The target is a YybH family protein from Actinomycetes.

Target sequence: MSGVTDPATLPGVFADAFNSGDPAAVERLFEPGAVFVTEPGHLVSGAGRRQATGDFLRLGVPIAITLRHSYVSDDIALLIGDFVIAGTGPGGDPVHIEGTATDVARRGADGCWRYVIDNPPGTDR

Starting minibinder sequence: MSRRRRFSDFAVAYLALIMRRAIEAARSGEKNPYYEARYAAMTDAEIERFERFSEAYKNRRNQRRVVRRNERFLARMARKFREIEDRQ

Backbone model:
């Protein structure tokens, strides 16, 4: 098990874990207390966050993430990435979800970077 | 917790995903308390409304118009699901 030591690589590692369909691989990239913004002004944590992340993973449709910016100060990173979840979902239905996320990661005592805020709405209002 | 009249694109996609998964889980007999709770919160009429919405929403050319036409419905569903989440 390798951890993420360069926060700029975290979105790519997340995409790989997401696309593998392995919930545990995805969850290892989040702090236990991490939050997921589901709409502007609203977030979930704990079991709700894990279920929400799992819902997207269980679509079975791949995510592609292009890191736009990575801003790092000490143990805190702001990661701005363009994402697309697109393909054929359950029942053959087309799926297309895209946006620009503004995420926050933190370096833990073990030297590994993990998401603490997953904000796919980005700057949406 | 604020209520919004206009939905962001991601928020609509997320809400649509949750409704679809809850309906699919119920119809397939999948045992999942998260989906079961959300399915139970939807009336038959709301499920039928979602199915019409979902079919129209798949067409990217029409997505913004479809969302505007359904804002009250989407707001109601989002509120129901937030209330379930708040009880967890």

Every structure and every effect on binding described here is a computed prediction, not a measurement.

## Round 1: A11->D, R60->N

The predicted interaction between the target and the variant with A11->D and R60->N suffers. In the starting design, binder A11 in helix 1 rests against target E39, while binder loop residue R60 hydrogen-bonds to target H96 and forms a salt bridge with E98. The variant cannot be placed reliably. Aspartate may crowd the spot alanine occupies, and asparagine lacks arginine's reach and charge, so either edit could be responsible.

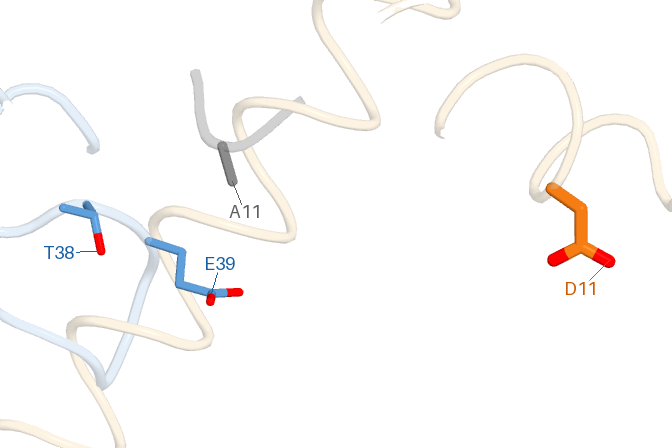
A11->D near target T38 and E39, overlaid on the earlier pose, with the old side chain gray, the new one orange and target residues blue. These views use one predicted model apiece and draw its polar contacts as dashes; some don't hold up in repeat predictions, and the text doesn't count them.

## Round 2: S8->A

Predicted binding to the target, given S8->A, drops. Binder S8 lies in the loop before helix 1, against target P40 and D124. Alanine removes only the hydroxyl, yet no dependable pose remains, which suggests that this small polar group helps seat the loop.

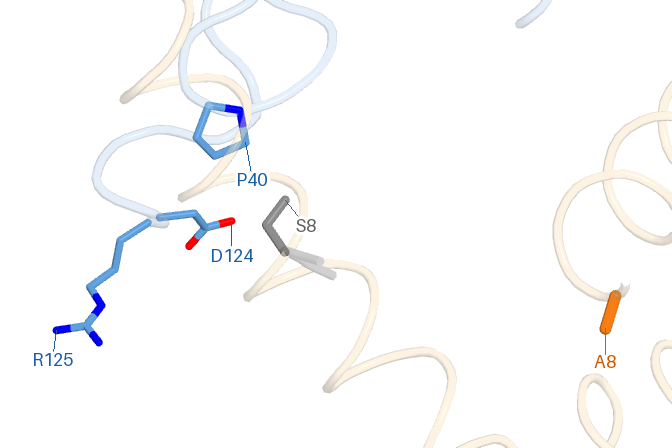
S8->A overlaid on the earlier pose, with target P40, D124 and R125.

## Round 3: Y14->V, R60->N

If Y14->V and R60->N are introduced, binding is predicted to weaken. Binder Y14 in helix 1 lies across target F36, T38 and F56. Valine keeps the last two but no longer reaches F36, and binder N60 gives up arginine's contacts with target H96 and E98. Poorer coverage of the aromatic patch and a detached loop are both plausible causes.

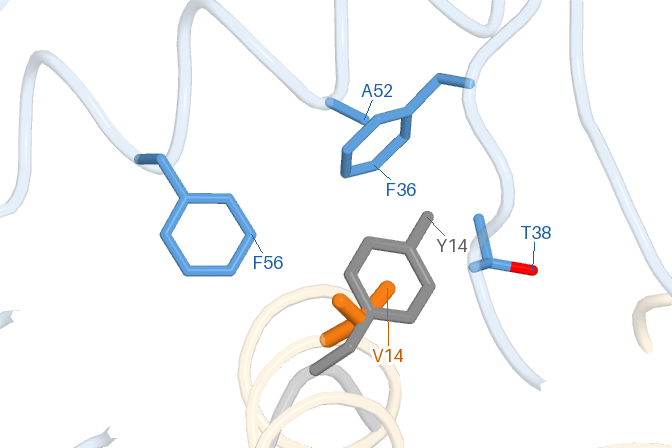
Y14->V with target F36, T38, A52 and F56.

## Round 4: Y35->D

If Y35->D is applied, binding is expected to go down sharply. Binder Y35 in helix 2 leans on target D55 and hydrogen-bonds to it. The variant has no trustworthy placement, probably because aspartate removes the ring and brings a negative charge up to an acidic partner.

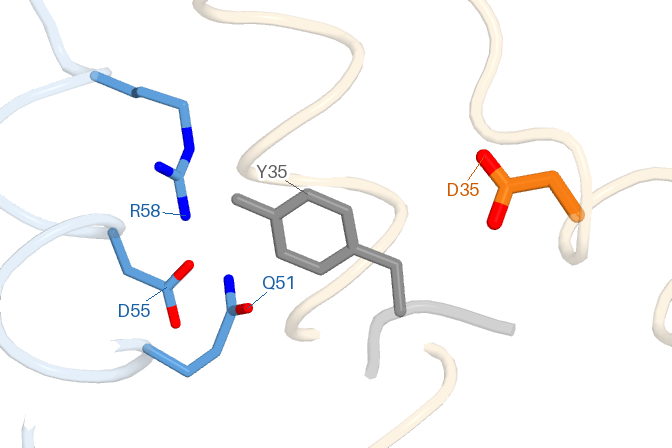
Y35->D overlaid on the earlier pose, with target Q51, D55 and R58.

## Round 5: I18->K, N32->Y, K58->F

The modelled interaction with the variant carrying I18->K, N32->Y and K58->F suffers badly. Binder I18 in helix 1 and loop residue N32 only graze target D55 and Q51, respectively. Binder K58 in helix 3 lies against target D93 and P94 and pairs its charge with D93. Phenylalanine cannot keep that salt bridge, but with three edits and no reliable pose, the cause stays open.

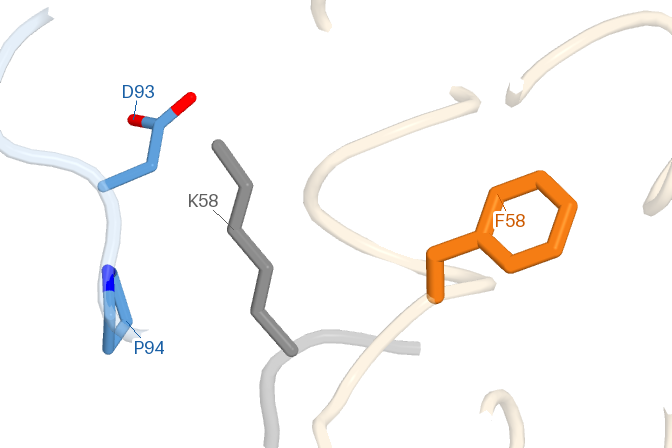
K58->F overlaid on the earlier pose, with target D93 and P94.

## Round 6: I18->K, R20->I, N32->T

Computed binding, given I18->K, R20->I and N32->T, drops steeply. All three binder positions are peripheral beforehand, with R20 in helix 1 just brushing target L59 and P90. The variant finds no convincing pose, and such light contacts do not explain why. I18->K also appears in round 5, but is not tested alone.

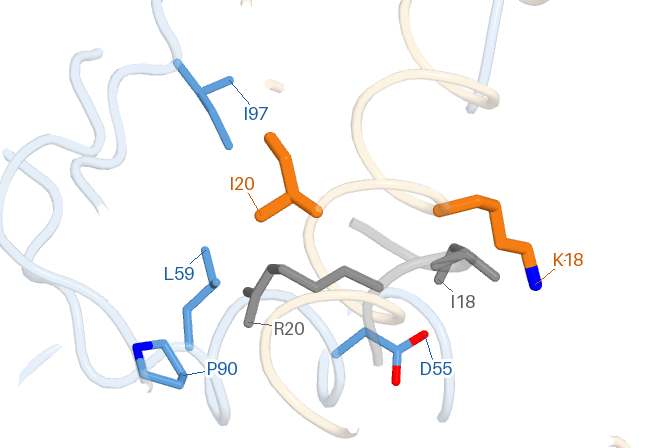
I18->K and R20->I overlaid on the earlier pose, with target D55, L59, P90 and I97.

## Round 7: M1->Q, R4->Y, L17->A

If M1->Q, R4->Y and L17->A are introduced, binding is predicted to weaken greatly. Binder M1 and R4, in the N-terminal loop, have no lasting target contact, whereas L17 in helix 1 nestles among target D55, F56 and L59. The variant's placement is uncertain. Losing leucine's hydrophobic bulk is the likeliest explanation, though the other edits may contribute.

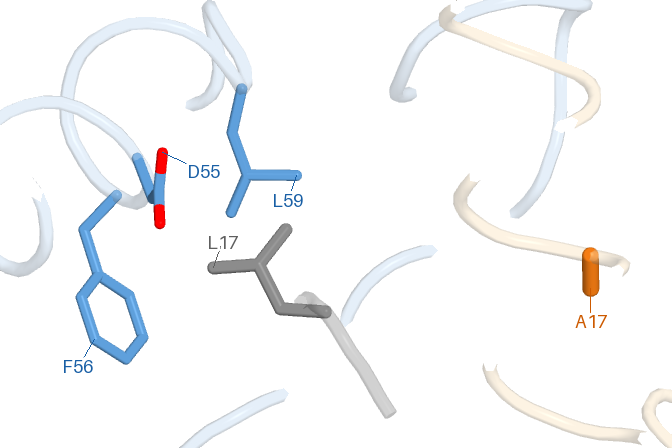
L17->A overlaid on the earlier pose, with target D55, F56 and L59.

## Round 8: Y34->L, R60->P

If Y34->L and R60->P are applied, binding is expected to go down. Binder Y34 in helix 2 rests on target Q51, and leucine replaces its flat ring with a branched side chain. Proline cannot reproduce the bonds from binder R60 to target H96 and E98, and it restricts the loop backbone. Either could explain why no firm pose emerges. The starting design is still the running best.

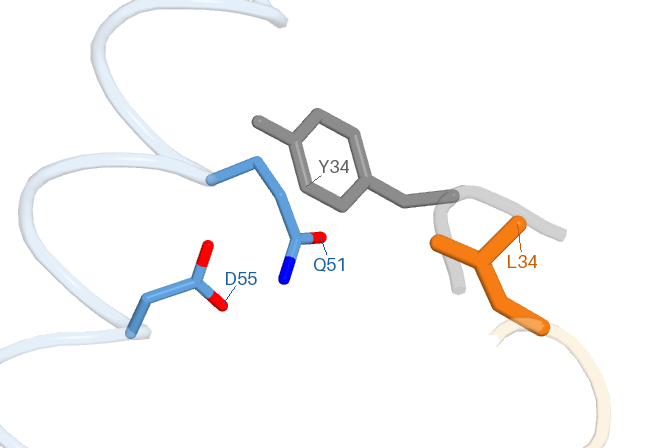
Y34->L overlaid on the earlier pose, with target Q51 and D55.

## Round 9: R6->H

The predicted interaction between the target and the R6->H variant benefits. Binder R6, in the N-terminal loop, makes no persistent contact, and histidine only skims target R125. Less positive charge near that arginine may help, although so faint a contact explains little. R6->H is carried forward in the new running best.

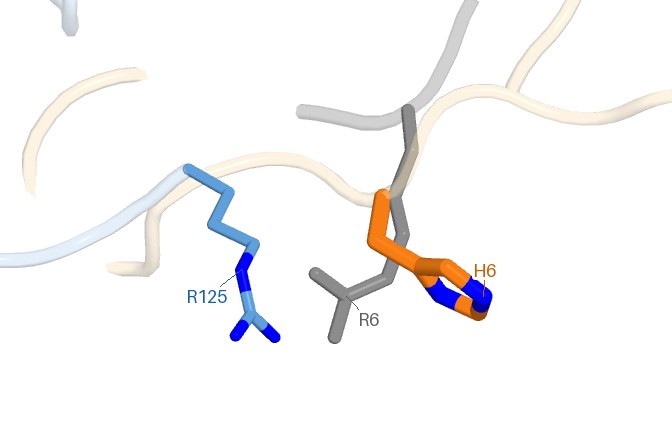
R6->H with target R125.

## Round 10: D9->R

Predicted binding, given D9->R, stays about level. Binder D9, at the start of helix 1, lightly touches target E98 and D124. Arginine settles against E98 in a salt bridge, and binder F10 gains contact with target I97, but binder K58 leaves target P94. The gains and the loss may offset each other, and the running best is unchanged.

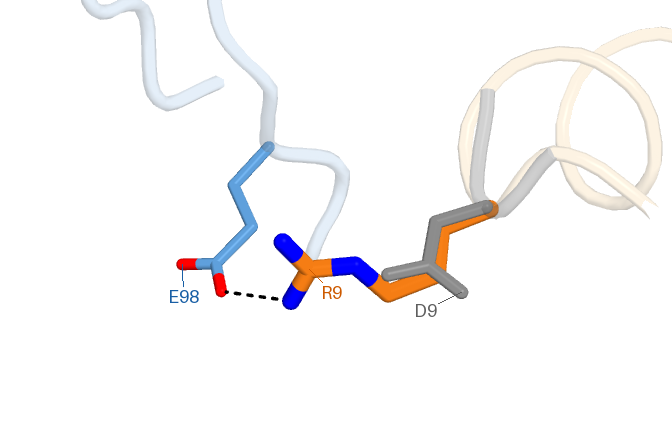
D9->R with target E98.

## Round 11: A11->N

If A11->N is introduced, binding is predicted to weaken greatly. Asparagine still touches target E39, but the binder shifts. Its S8 loses target P40, its K58 loses target P94, and its R60 loses the salt bridge to target E98. Together with round 1, this suggests that position 11 has little room for a larger polar side chain, even an uncharged one.

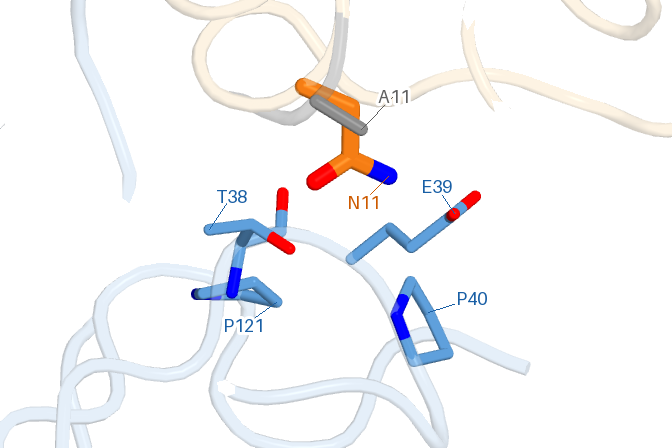
A11->N with target T38, E39, P40 and P121.

## Round 12: D9->N, F10->L, K58->H

If D9->N, F10->L and K58->H are applied, binding is expected to go down sharply. Binder F10 in helix 1 occupies a hydrophobic pocket formed by target F36, F56, F83, P120 and P121, which leucine probably fills less well. Histidine at binder position 58 is also unlikely to preserve the salt bridge to target D93, while binder D9 has little contact to lose. No reliable pose results, and the edits' effects cannot be separated.

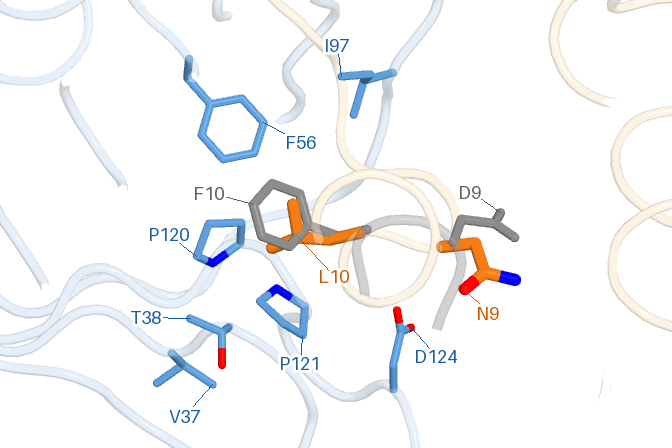
F10->L and D9->N overlaid on the earlier pose, with target residues including F56, I97, P120, P121 and D124.

## Round 13: A16->V, A78->M

The modelled interaction with the variant carrying A16->V and A78->M benefits. Binder position 16 in helix 1 has no stable target contact before or after, and position 78 in helix 4 only grazes target E39 in both designs. The contacts do not account for the gain. Both edits join R6->H in the running best.

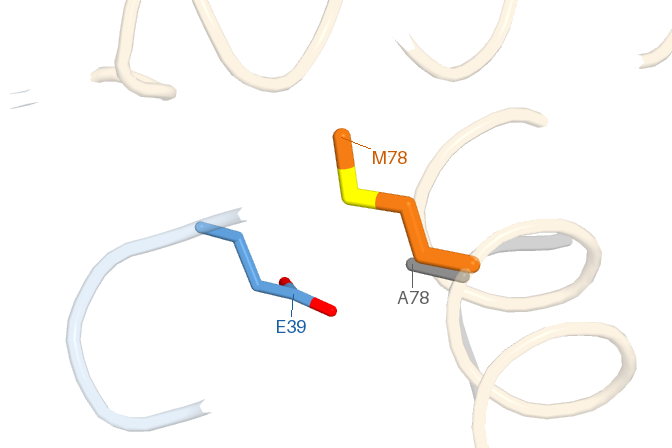
A78->M with target E39.

## Round 14: Y14->N, K58->E

Computed binding, given Y14->N and K58->E, drops steeply. In the running best, binder Y14 covers target F36, T38, A52 and F56, while asparagine reaches only F56. Glutamate at binder position 58 replaces the salt bridge to target D93 with two neighbouring negative charges. Binder I18 and R82 also lose their packing against target D55 and E39, respectively. Lost aromatic surface and charge repulsion may both contribute.

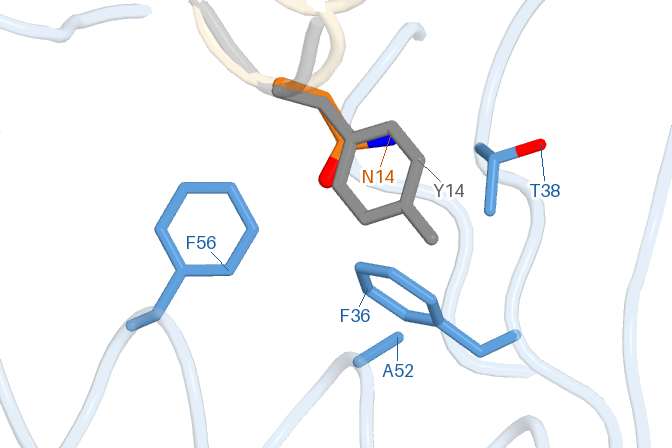
Y14->N with target F36, T38, A52 and F56.

## Round 15: D9->R, Y34->F, F81->L

If D9->R, Y34->F and F81->L are introduced, binding is predicted to improve. Binder R9 again forms a salt bridge with target E98. Binder F34 keeps target Q51 and adds G48, while position 81 in helix 4 has no steady contact either way. Elsewhere, binder N32 gains a hydrogen bond to target Q51, and binder Y14 loses target A52.

Dropping the hydroxyl may let the ring at position 34 sit closer to the target helix. D9->R alone makes little difference in round 10, but the background differs here and no single edit can take the credit. All three enter the running best.

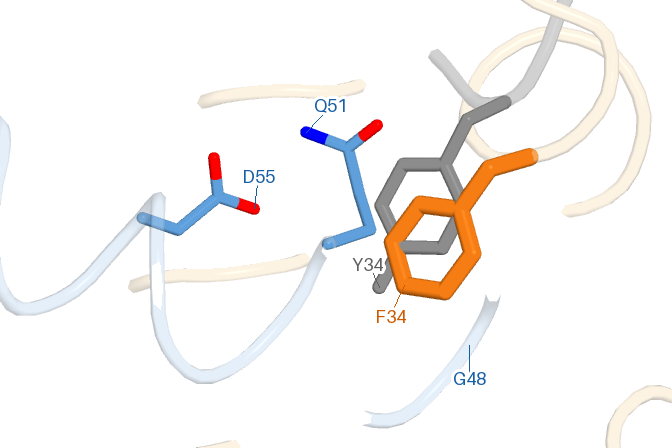
Y34->F with target G48, Q51 and D55.

## Round 16: Y14->V, Y35->K, D86->L

If Y14->V, Y35->K and D86->L are applied, binding is expected to go down sharply. Binder Y35 by now hydrogen-bonds to target Q51, D55 and R58, and binder Y14 covers target F36, T38 and F56. Binder D86 in helix 4 scarcely meets target H42. The variant cannot be placed with confidence. Removing both tyrosines is the probable cause, in line with rounds 3, 4 and 14.

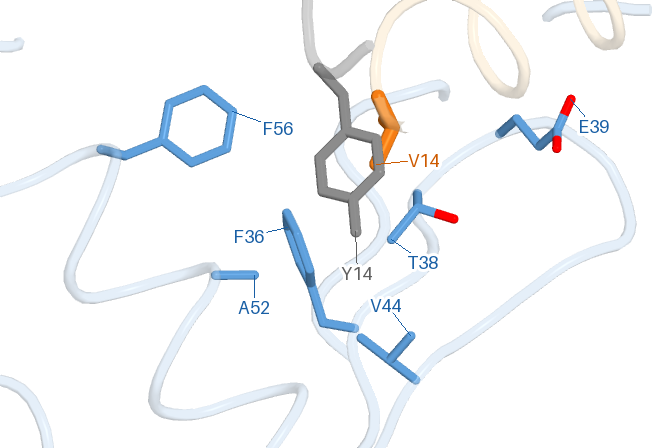
Y14->V overlaid on the earlier pose, with target residues including F36, T38, A52 and F56.

## The resulting design and what the predictions favor

The overall best is the round 15 design, which carries R6->H, D9->R, A16->V, Y34->F, A78->M and F81->L. Its predicted binding is far better than that of the start, and its interface is modelled with confidence.

Final sequence: MSRRRHFSRFAVAYLVLIMRRAIEAARSGEKNPFYEARYAAMTDAEIERFERFSEAYKNRRNQRRVVRRNERFLARMMRKLREIEDRQ

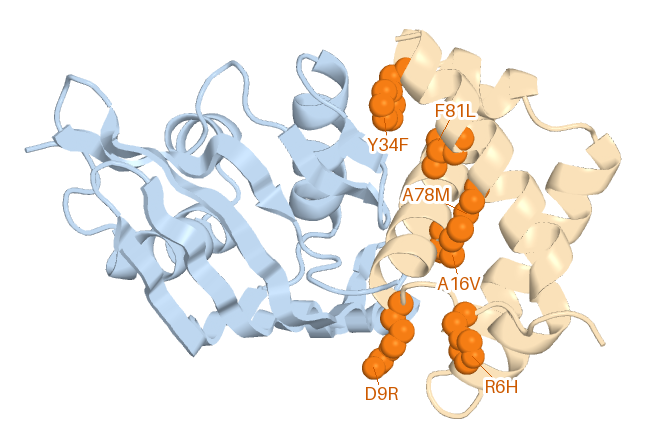
The final complex, with the target pale blue, the binder pale orange and side chains that differ from the start as orange spheres.

The predictions favor a hydrophobic face on binder helix 1: F10 in the target's phenylalanine and proline pocket, Y14 over target F36, T38 and F56, and L17 against target F56 and L59. The evidence for these three comes from combined edits. Single edits support keeping binder S8 beside target D124, a small A11 against target E39, and Y35 at target D55. They also favor histidine over arginine at binder position 6.

Around this core, the best design sets binder F34 against target G48 and Q51, and binder R60 against target H96. It meets the target's acidic residues with basic ones: binder R9 at target E98, binder R20 and K58 at target D93, and binder R82 at target E39. An added salt bridge does not by itself guarantee a gain, however. The predictions argue against shrinking the hydrophobic anchors, putting a larger polar residue at position 11, and placing acidic side chains opposite target D55 or D93.